The target is CSEP0027, a putative effector protein from Blumeria.

Target sequence: MKLFTVASTIAAFSLLNQVDANAEYRCPGNTFTAHYIHTVAAYAWRIELYTHGEYPHVAQLAPQSSEHGPARQFPLLLASQIWQGGSYHHVVISNQARTVLEVYEWRNNTWEFCRGTNI

Starting antibody Fv, numbered sequentially along each chain: VH: QVQLVQSGAEVKKPGASVKVSCKASGYTFTYYIMNWMRQAPGQGLEWMGWIYPYDDKTTYADKFQGRVTFTLDTSISTAYMELSRLRSDDTAVYYCARLIDSPIQTGDDYWGQGTLVTVSS VL: DVVMTQSPLSLPVTLGQPASISCRSSQSLLHPPGHSLLHWYLQKPGQSPQLLIYLTSNRASGVPDRFSGSGSGTDFTLKISRVEAEDVGVYYCMQDLPRRYTFGQGTKLEIK

Predicted structure:
Amino acid sequence: MKLFTVASTIAAFSLLNQVDANAEYRCPGNTFTAHYIHTVAAYAWRIELYTHGEYPHVAQLAPQSSEHGPARQFPLLLASQIWQGGSYHHVVISNQARTVLEVYEWRNNTWEFCRGTNI
Amino acid sequence: QVQLVQSGAEVKKPGASVKVSCKASGYTFTYYIMNWMRQAPGQGLEWMGWIYPYDDKTTYADKFQGRVTFTLDTSISTAYMELSRLRSDDTAVYYCARLIDSPIQTGDDYWGQGTLVTVSS
Amino acid sequence: DVVMTQSPLSLPVTLGQPASISCRSSQSLLHPPGHSLLHWYLQKPGQSPQLLIYLTSNRASGVPDRFSGSGSGTDFTLKISRVEAEDVGVYYCMQDLPRRYTFGQGTKLEIK
């Protein structure tokens, strides 16, 4: 079930694609809960492009996932808050339906893919 | 292969409007932002704004706000730029382009061939 | 607006010799986590601009390795290790801050 058909008050129900409580994104240096990742992705699709500096940014999913449509990129924070500016070392990229989410960590002057577990 | 093919040259008088088309092929038109730039003769490049075919959102450079309009016909994968109240200093080559838009993916740009618009009395 | 300043504006070069073009921005283009939002373009005579270098130092697809970019923050350099006849044209730097793009004035490279 997609958020765009549902009132903003439906907490945690994003829906039939619900996040497994054990689902995580494991980066080489850090781990994020899937719940946090989905929360940021939902926020990135709710606000207008480029309203926080360069974010949300238009993005593309990796080639193996490109059929799932256009995507948006948004920063992640280790404190599990919504980024509002300043430094960050992680991003999420997701399609509008949020059926595909990709997480990257900035390391050694490059973006490294984070492995999804139980997702 | 990605191609952007623009409409032909135009000659306009001051005060008129011009509408330039940009037909895209070789990629999914609605997945990428389309940018518009121009270049006056012997001058540098100037960004005019972009349109996102996925949701029709637009951003216009401040200089052109109120005079430029970007539209689409997604059934034929075509973007349009209309500039109104033309002045002689609007004489330029106008380009559409799909610019690099994500640092995580590999960077490729695609530009149209340009459309010369001449504004003279 | 971010102002991009290139030097030189005219660059006559002997075939086979190196060339270097500078670009300076009026404000830092450094963005978290640490890259600079600066790209280089070549416009060959009678052609549309083409991307050469993105994010300061990454070569676009099909660009020969004699082209390299460097710099950070406000100061950037494009280098051509050995100029060939096909390199003739106008080189532009472009800043890529959100919602706004600004080009340098251009550097015309010619074979003397």

All structures and binding effects here are model predictions, and experiments might show something different.

Round one made the light-chain replacement H35M in CDR-L1, and predicted binding improved. The histidine had only grazed the target's Trp106 and Trp111, whereas methionine settled against both. A flexible, nonpolar side chain probably suited those broad aromatic faces better. Light-chain Ser57 also gained a hydrogen bond to target Asn109, while light-chain His31 lost one to target Glu54. H35M was carried forward.

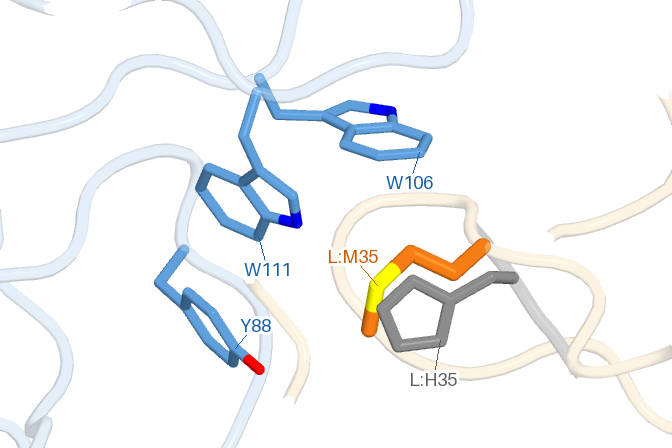
Light-chain H35M beside target Tyr88, Trp106 and Trp111, with the old side chain in gray, the new one in orange and target residues in blue. In every panel, a dashed line is a polar contact in that particular model; the discussion ignores those that don't recur across predictions.

Round two tried heavy-chain D101E in CDR-H3, which was predicted to be harmless but no help. Aspartate had lightly brushed target His57, Val58 and Gln60. Glutamate, with the same charge and a longer reach, lay more fully against Gln60, but hydrogen bonds were both gained and lost elsewhere. The aspartate stayed.

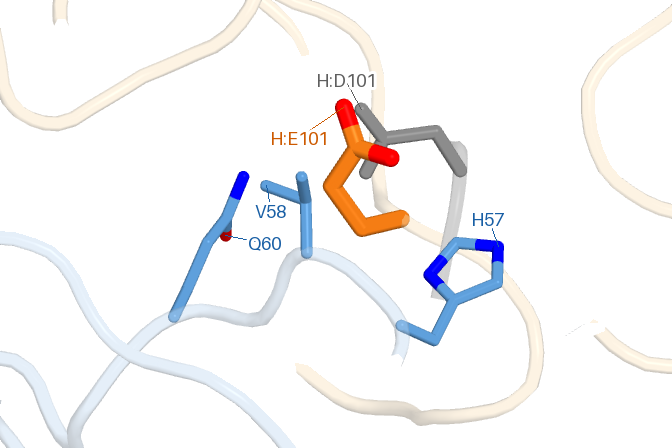
Heavy-chain D101E with target His57, Val58 and Gln60.

In round three, heavy-chain Y32S in CDR-H1 left predicted binding essentially unchanged. The tyrosine had rested against target Gln60, and serine formed a hydrogen bond to that residue instead. This polar contact may have made up for the missing ring. With nothing gained overall, tyrosine was retained.

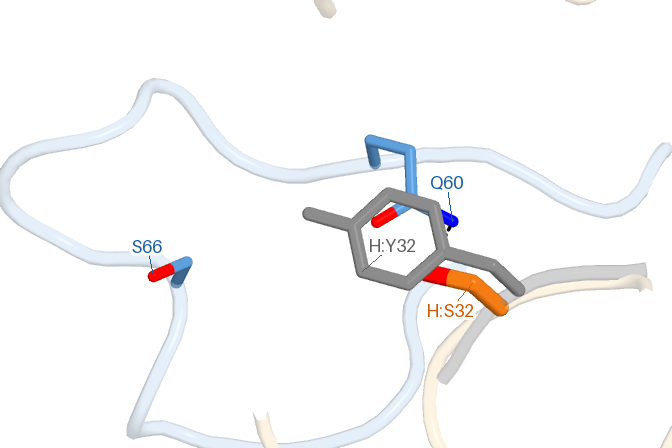
Heavy-chain Y32S with target Gln60 and Ser66.

Light-chain G34L, in round four, was predicted to weaken binding. Both glycine and leucine made only glancing contact with target Trp106, so the contacts did not explain the decline. Glycine can adopt backbone angles that are awkward for other residues, and CDR-L1 may have needed that freedom. The replacement was dropped.

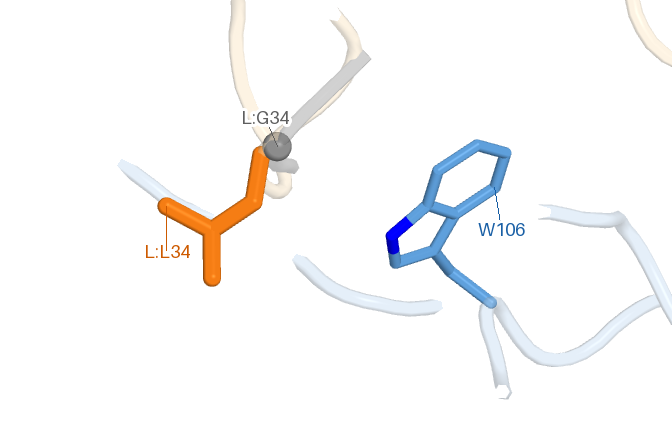
Light-chain G34L with target Trp106.

Round five changed the neighboring residue with light-chain P33G, which scored far below the best design so far. Proline had nestled among target Tyr88, His89, Trp106 and Trp111, while glycine offered just a backbone hydrogen bond to His89. Removing the proline ring probably cost both a snug fit in this aromatic cluster and some useful stiffness in the loop. Proline was kept.

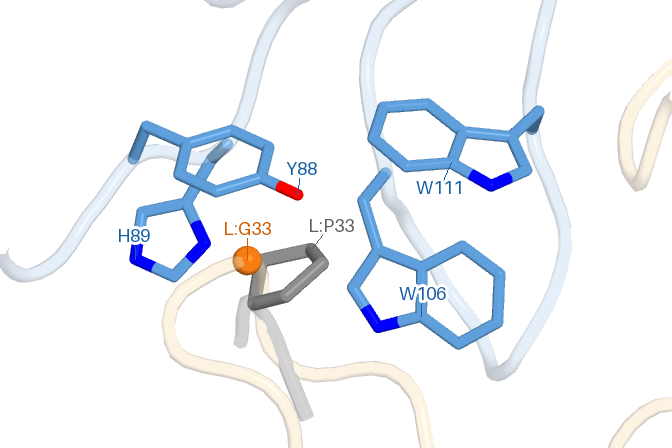
Light-chain P33G with target Tyr88, His89, Trp106 and Trp111.

Round six introduced heavy-chain L99E at the base of CDR-H3, and it was predicted to strengthen binding greatly. Leucine had made no consistent contact with the target, and glutamate only skimmed Gln60, so direct contact hardly accounted for the gain.

More happened elsewhere in the heavy chain. Ile100 came to rest against target Gln60 and Lys57 against target Leu49 and Tyr50, while Ile104 lost its hold on target Ile93 and Trp111. The hydrogen bond from light-chain Ser57 to target Asn109 also disappeared. Exchanging a nonpolar residue for a charged one may have reseated the loop and adjusted the wider interface. L99E joined light-chain H35M in the best design so far.

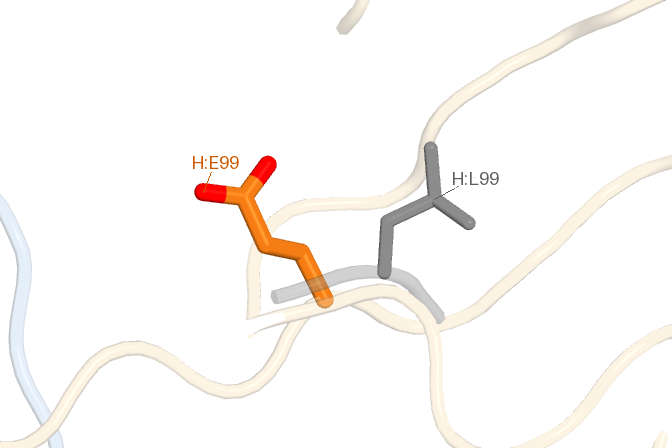
Heavy-chain L99E, with no target residue near enough to be drawn.

With light-chain H31A in round seven, predicted binding stayed about the same. In the best design so far, this CDR-L1 histidine leaned on target Glu54 and was again hydrogen-bonded to it. Alanine had no lasting contact with the target, which suggested that the bond was worth little, perhaps because water could satisfy the glutamate equally well. The replacement was not adopted.

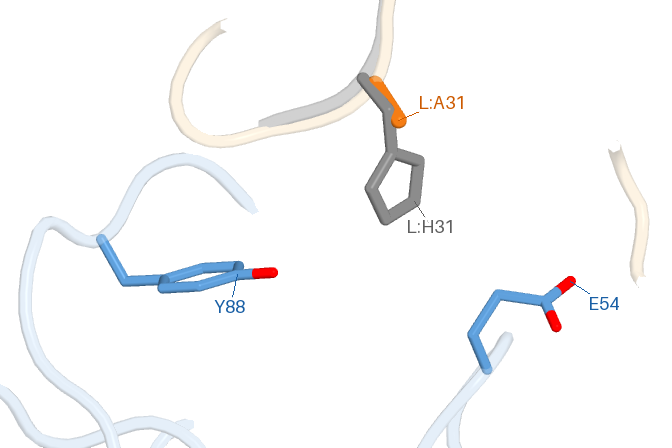
Light-chain H31A with target Glu54 and Tyr88.

Round eight tested heavy-chain Y32A, and predicted binding was reduced. Alanine scarcely reached target Gln60, where the tyrosine had rested. Next door, heavy-chain Tyr31 gained contact with Gln60 but came away from target Glu67, Gly69 and Pro70. Alanine had neither tyrosine's ring nor serine's hydroxyl, a plausible reason for the loss, although serine had been tested before heavy-chain L99E was in place. Tyrosine stayed.

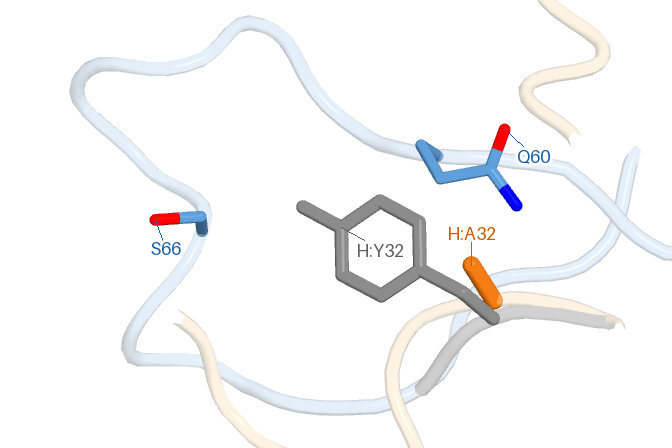
Heavy-chain Y32A with target Gln60 and Ser66.

Heavy-chain I104V, the CDR-H3 replacement in round nine, scored about level with the best design so far. Isoleucine had sat against target Pro63 and Tyr104, and the shorter valine kept only a faint contact with Tyr104. The extra carbon apparently contributed little, but removing it brought no benefit, so isoleucine remained.

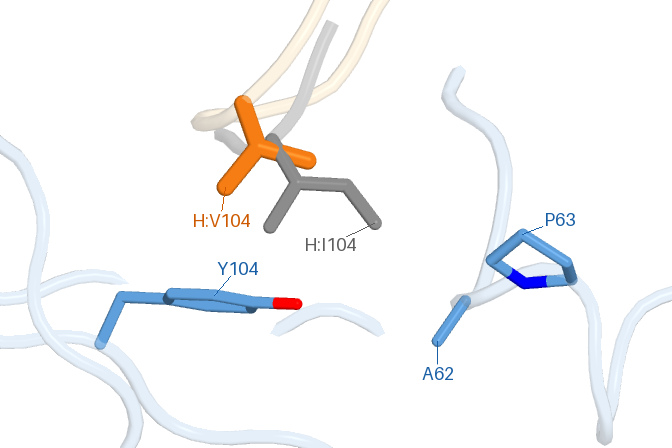
Heavy-chain I104V with target Ala62, Pro63 and Tyr104.

Round ten made heavy-chain P103F in the same loop, which was predicted to be very harmful. Proline had fitted against a hydrophobic patch formed by Ile93, Tyr104 and Trp111 on the target's strands. Phenylalanine lay against target Gln73 instead, and heavy-chain Ile100 and Lys57 lost their respective contacts with target Gln60 and Tyr50. The larger ring probably could not fit the same space, and the loop may also have relied on proline's rigidity. The replacement was discarded.

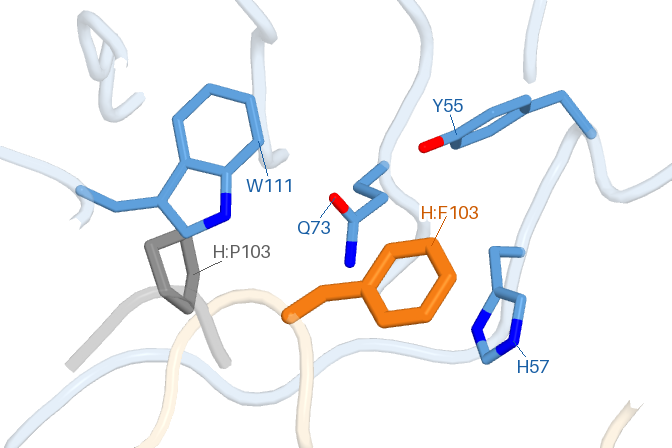
Heavy-chain P103F, with the old binder laid onto the new pose, beside target Tyr55, His57, Gln73 and Trp111.

In round eleven, heavy-chain Y32T sharply reduced predicted binding. Threonine lay against target Gln60 as tyrosine had, leaving no explanation in the contacts. Unlike serine, threonine branches right next to the backbone, which might have strained CDR-H1. The best design so far kept its tyrosine.

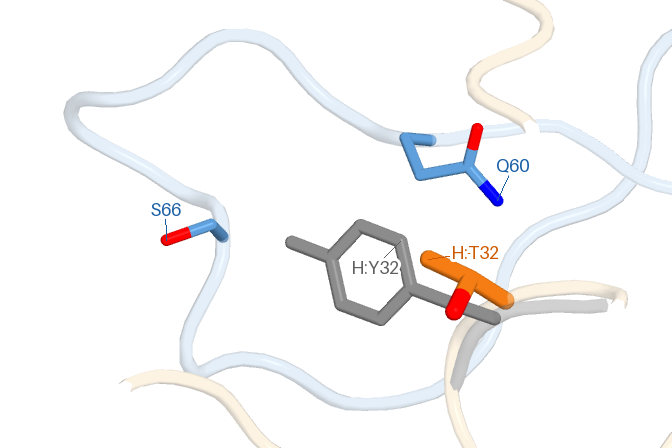
Heavy-chain Y32T with target Gln60 and Ser66.

Round twelve brought light-chain P32S in CDR-L1, and it was predicted to be harmless. Serine preserved the proline's close contact and backbone hydrogen bond with target Tyr88, and added a hydrogen bond to that residue's backbone. An interaction made partly through the main chain may depend little on the side chain. The added bond gave no clear advantage, and proline was retained.

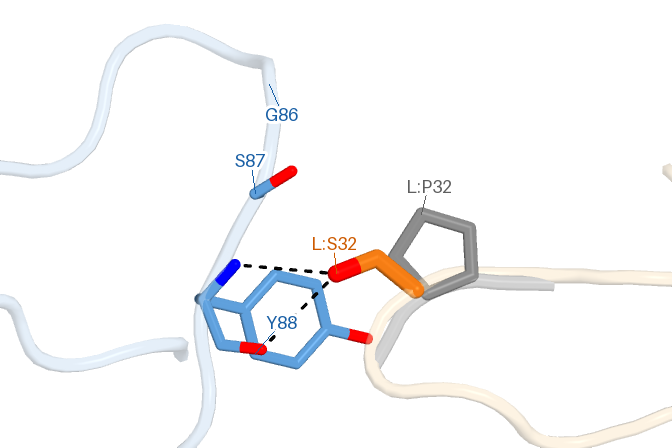
Light-chain P32S with target Gly86, Ser87 and Tyr88.

Heavy-chain Y32L, in round thirteen, scored far below the best design so far. Leucine took over tyrosine's contact with target Gln60, but heavy-chain Tyr31 lost its backbone hydrogen bond to that glutamine, and heavy-chain Ile100 also drew away from it. New contacts, including one between heavy-chain Ile104 and target Trp111, did not compensate. A branched aliphatic group seemed to disturb an arrangement that accommodated the flat ring, and the replacement was set aside.

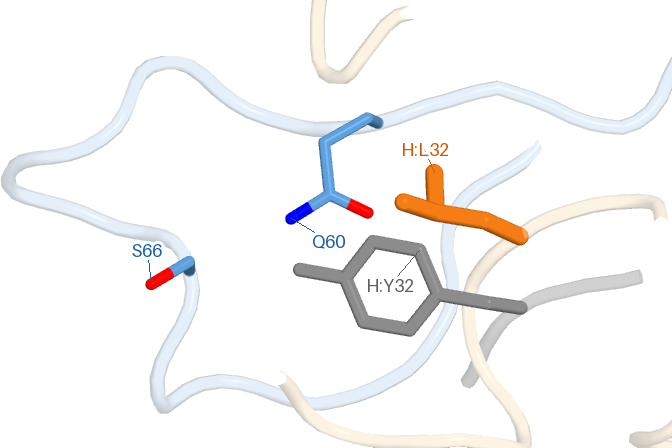
Heavy-chain Y32L with target Gln60 and Ser66.

Round fourteen put the original histidine back with light-chain M35H, which was predicted to weaken binding greatly. Like methionine, histidine now lay against target Trp106 and Trp111, and it even formed a hydrogen bond to Trp111. Farther away, heavy-chain Tyr31 lost contact with target Glu67, as did heavy-chain Ile100 with target Gln60. The local contacts did not explain the drop, but the result agreed with round one that methionine suited this spot better, and it stayed.

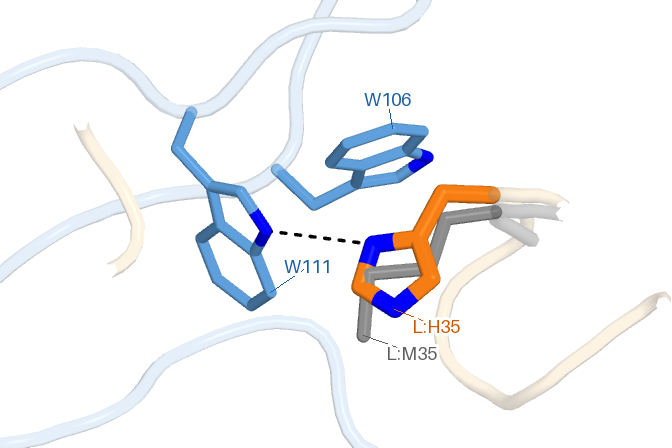
Light-chain M35H with target Trp106 and Trp111.

Round fifteen tried light-chain P33M, and predicted binding fell steeply. Proline had been seated among target Tyr88, His89, Trp106 and Trp111. The methionine variant could not be placed reliably on the target, so its contacts were unknown. Taken with the glycine result, this suggested a need for proline's compact, constrained ring that a flexible nonpolar chain could not meet. The replacement was not kept.

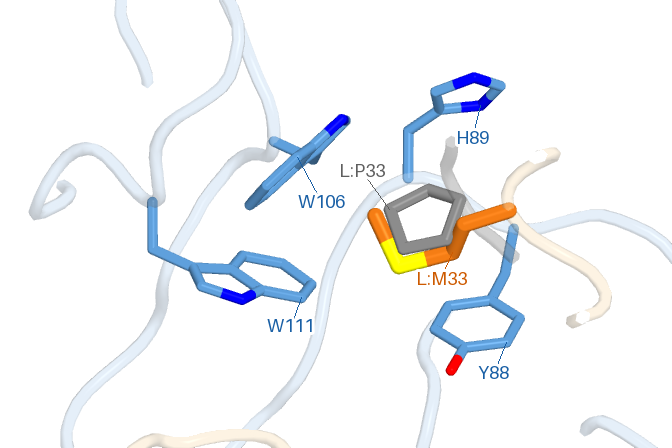
Light-chain P33M with target Tyr88, His89, Trp106 and Trp111.

The best design overall combined light-chain H35M with heavy-chain L99E. It was predicted to bind far better than the starting antibody, with a confidently modelled interface.

Final sequence: VH: QVQLVQSGAEVKKPGASVKVSCKASGYTFTYYIMNWMRQAPGQGLEWMGWIYPYDDKTTYADKFQGRVTFTLDTSISTAYMELSRLRSDDTAVYYCAREIDSPIQTGDDYWGQGTLVTVSS VL: DVVMTQSPLSLPVTLGQPASISCRSSQSLLHPPGMSLLHWYLQKPGQSPQLLIYLTSNRASGVPDRFSGSGSGTDFTLKISRVEAEDVGVYYCMQDLPRRYTFGQGTKLEIK

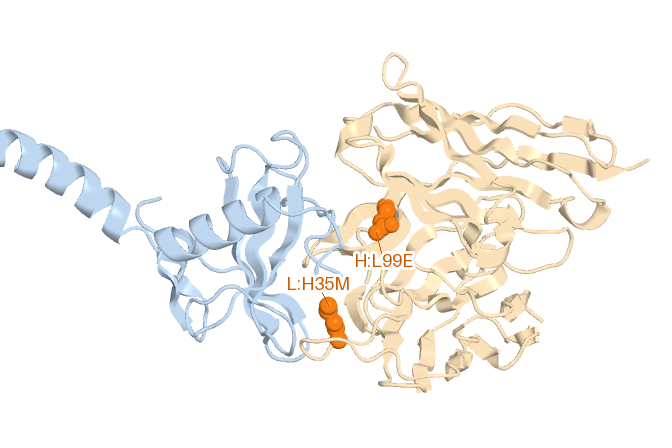
The whole final complex, with the target in pale blue, the binder in pale orange and the side chains of light-chain H35M and heavy-chain L99E as orange spheres.

Against this target, the predictions favored well-fitted nonpolar side chains on the aromatic surface around Trp106 and Trp111: proline at light-chain 33, methionine at light-chain 35 and proline at heavy-chain 103. Glycine was preferred to leucine at light-chain 34, possibly for the sake of loop shape.

The other focus was target Gln60, surrounded by heavy-chain Tyr31, Tyr32, Ile100, Asp101 and Ser102. Here the predictions favored glutamate over leucine at heavy-chain 99, apparently for an indirect effect, and tyrosine at heavy-chain 32. Serine matched that tyrosine in an earlier design, but alanine, and especially threonine and leucine, were choices to avoid.

There was more latitude at light-chain 31 and 32 and heavy-chain 101 and 104, where the replacements tried changed contacts with little effect on predicted binding. What the predictions favored most was keeping the two prolines and the methionine against the target's tryptophans, and leaving the heavy-chain loops around target Gln60 as they sat with heavy-chain Glu99 in place.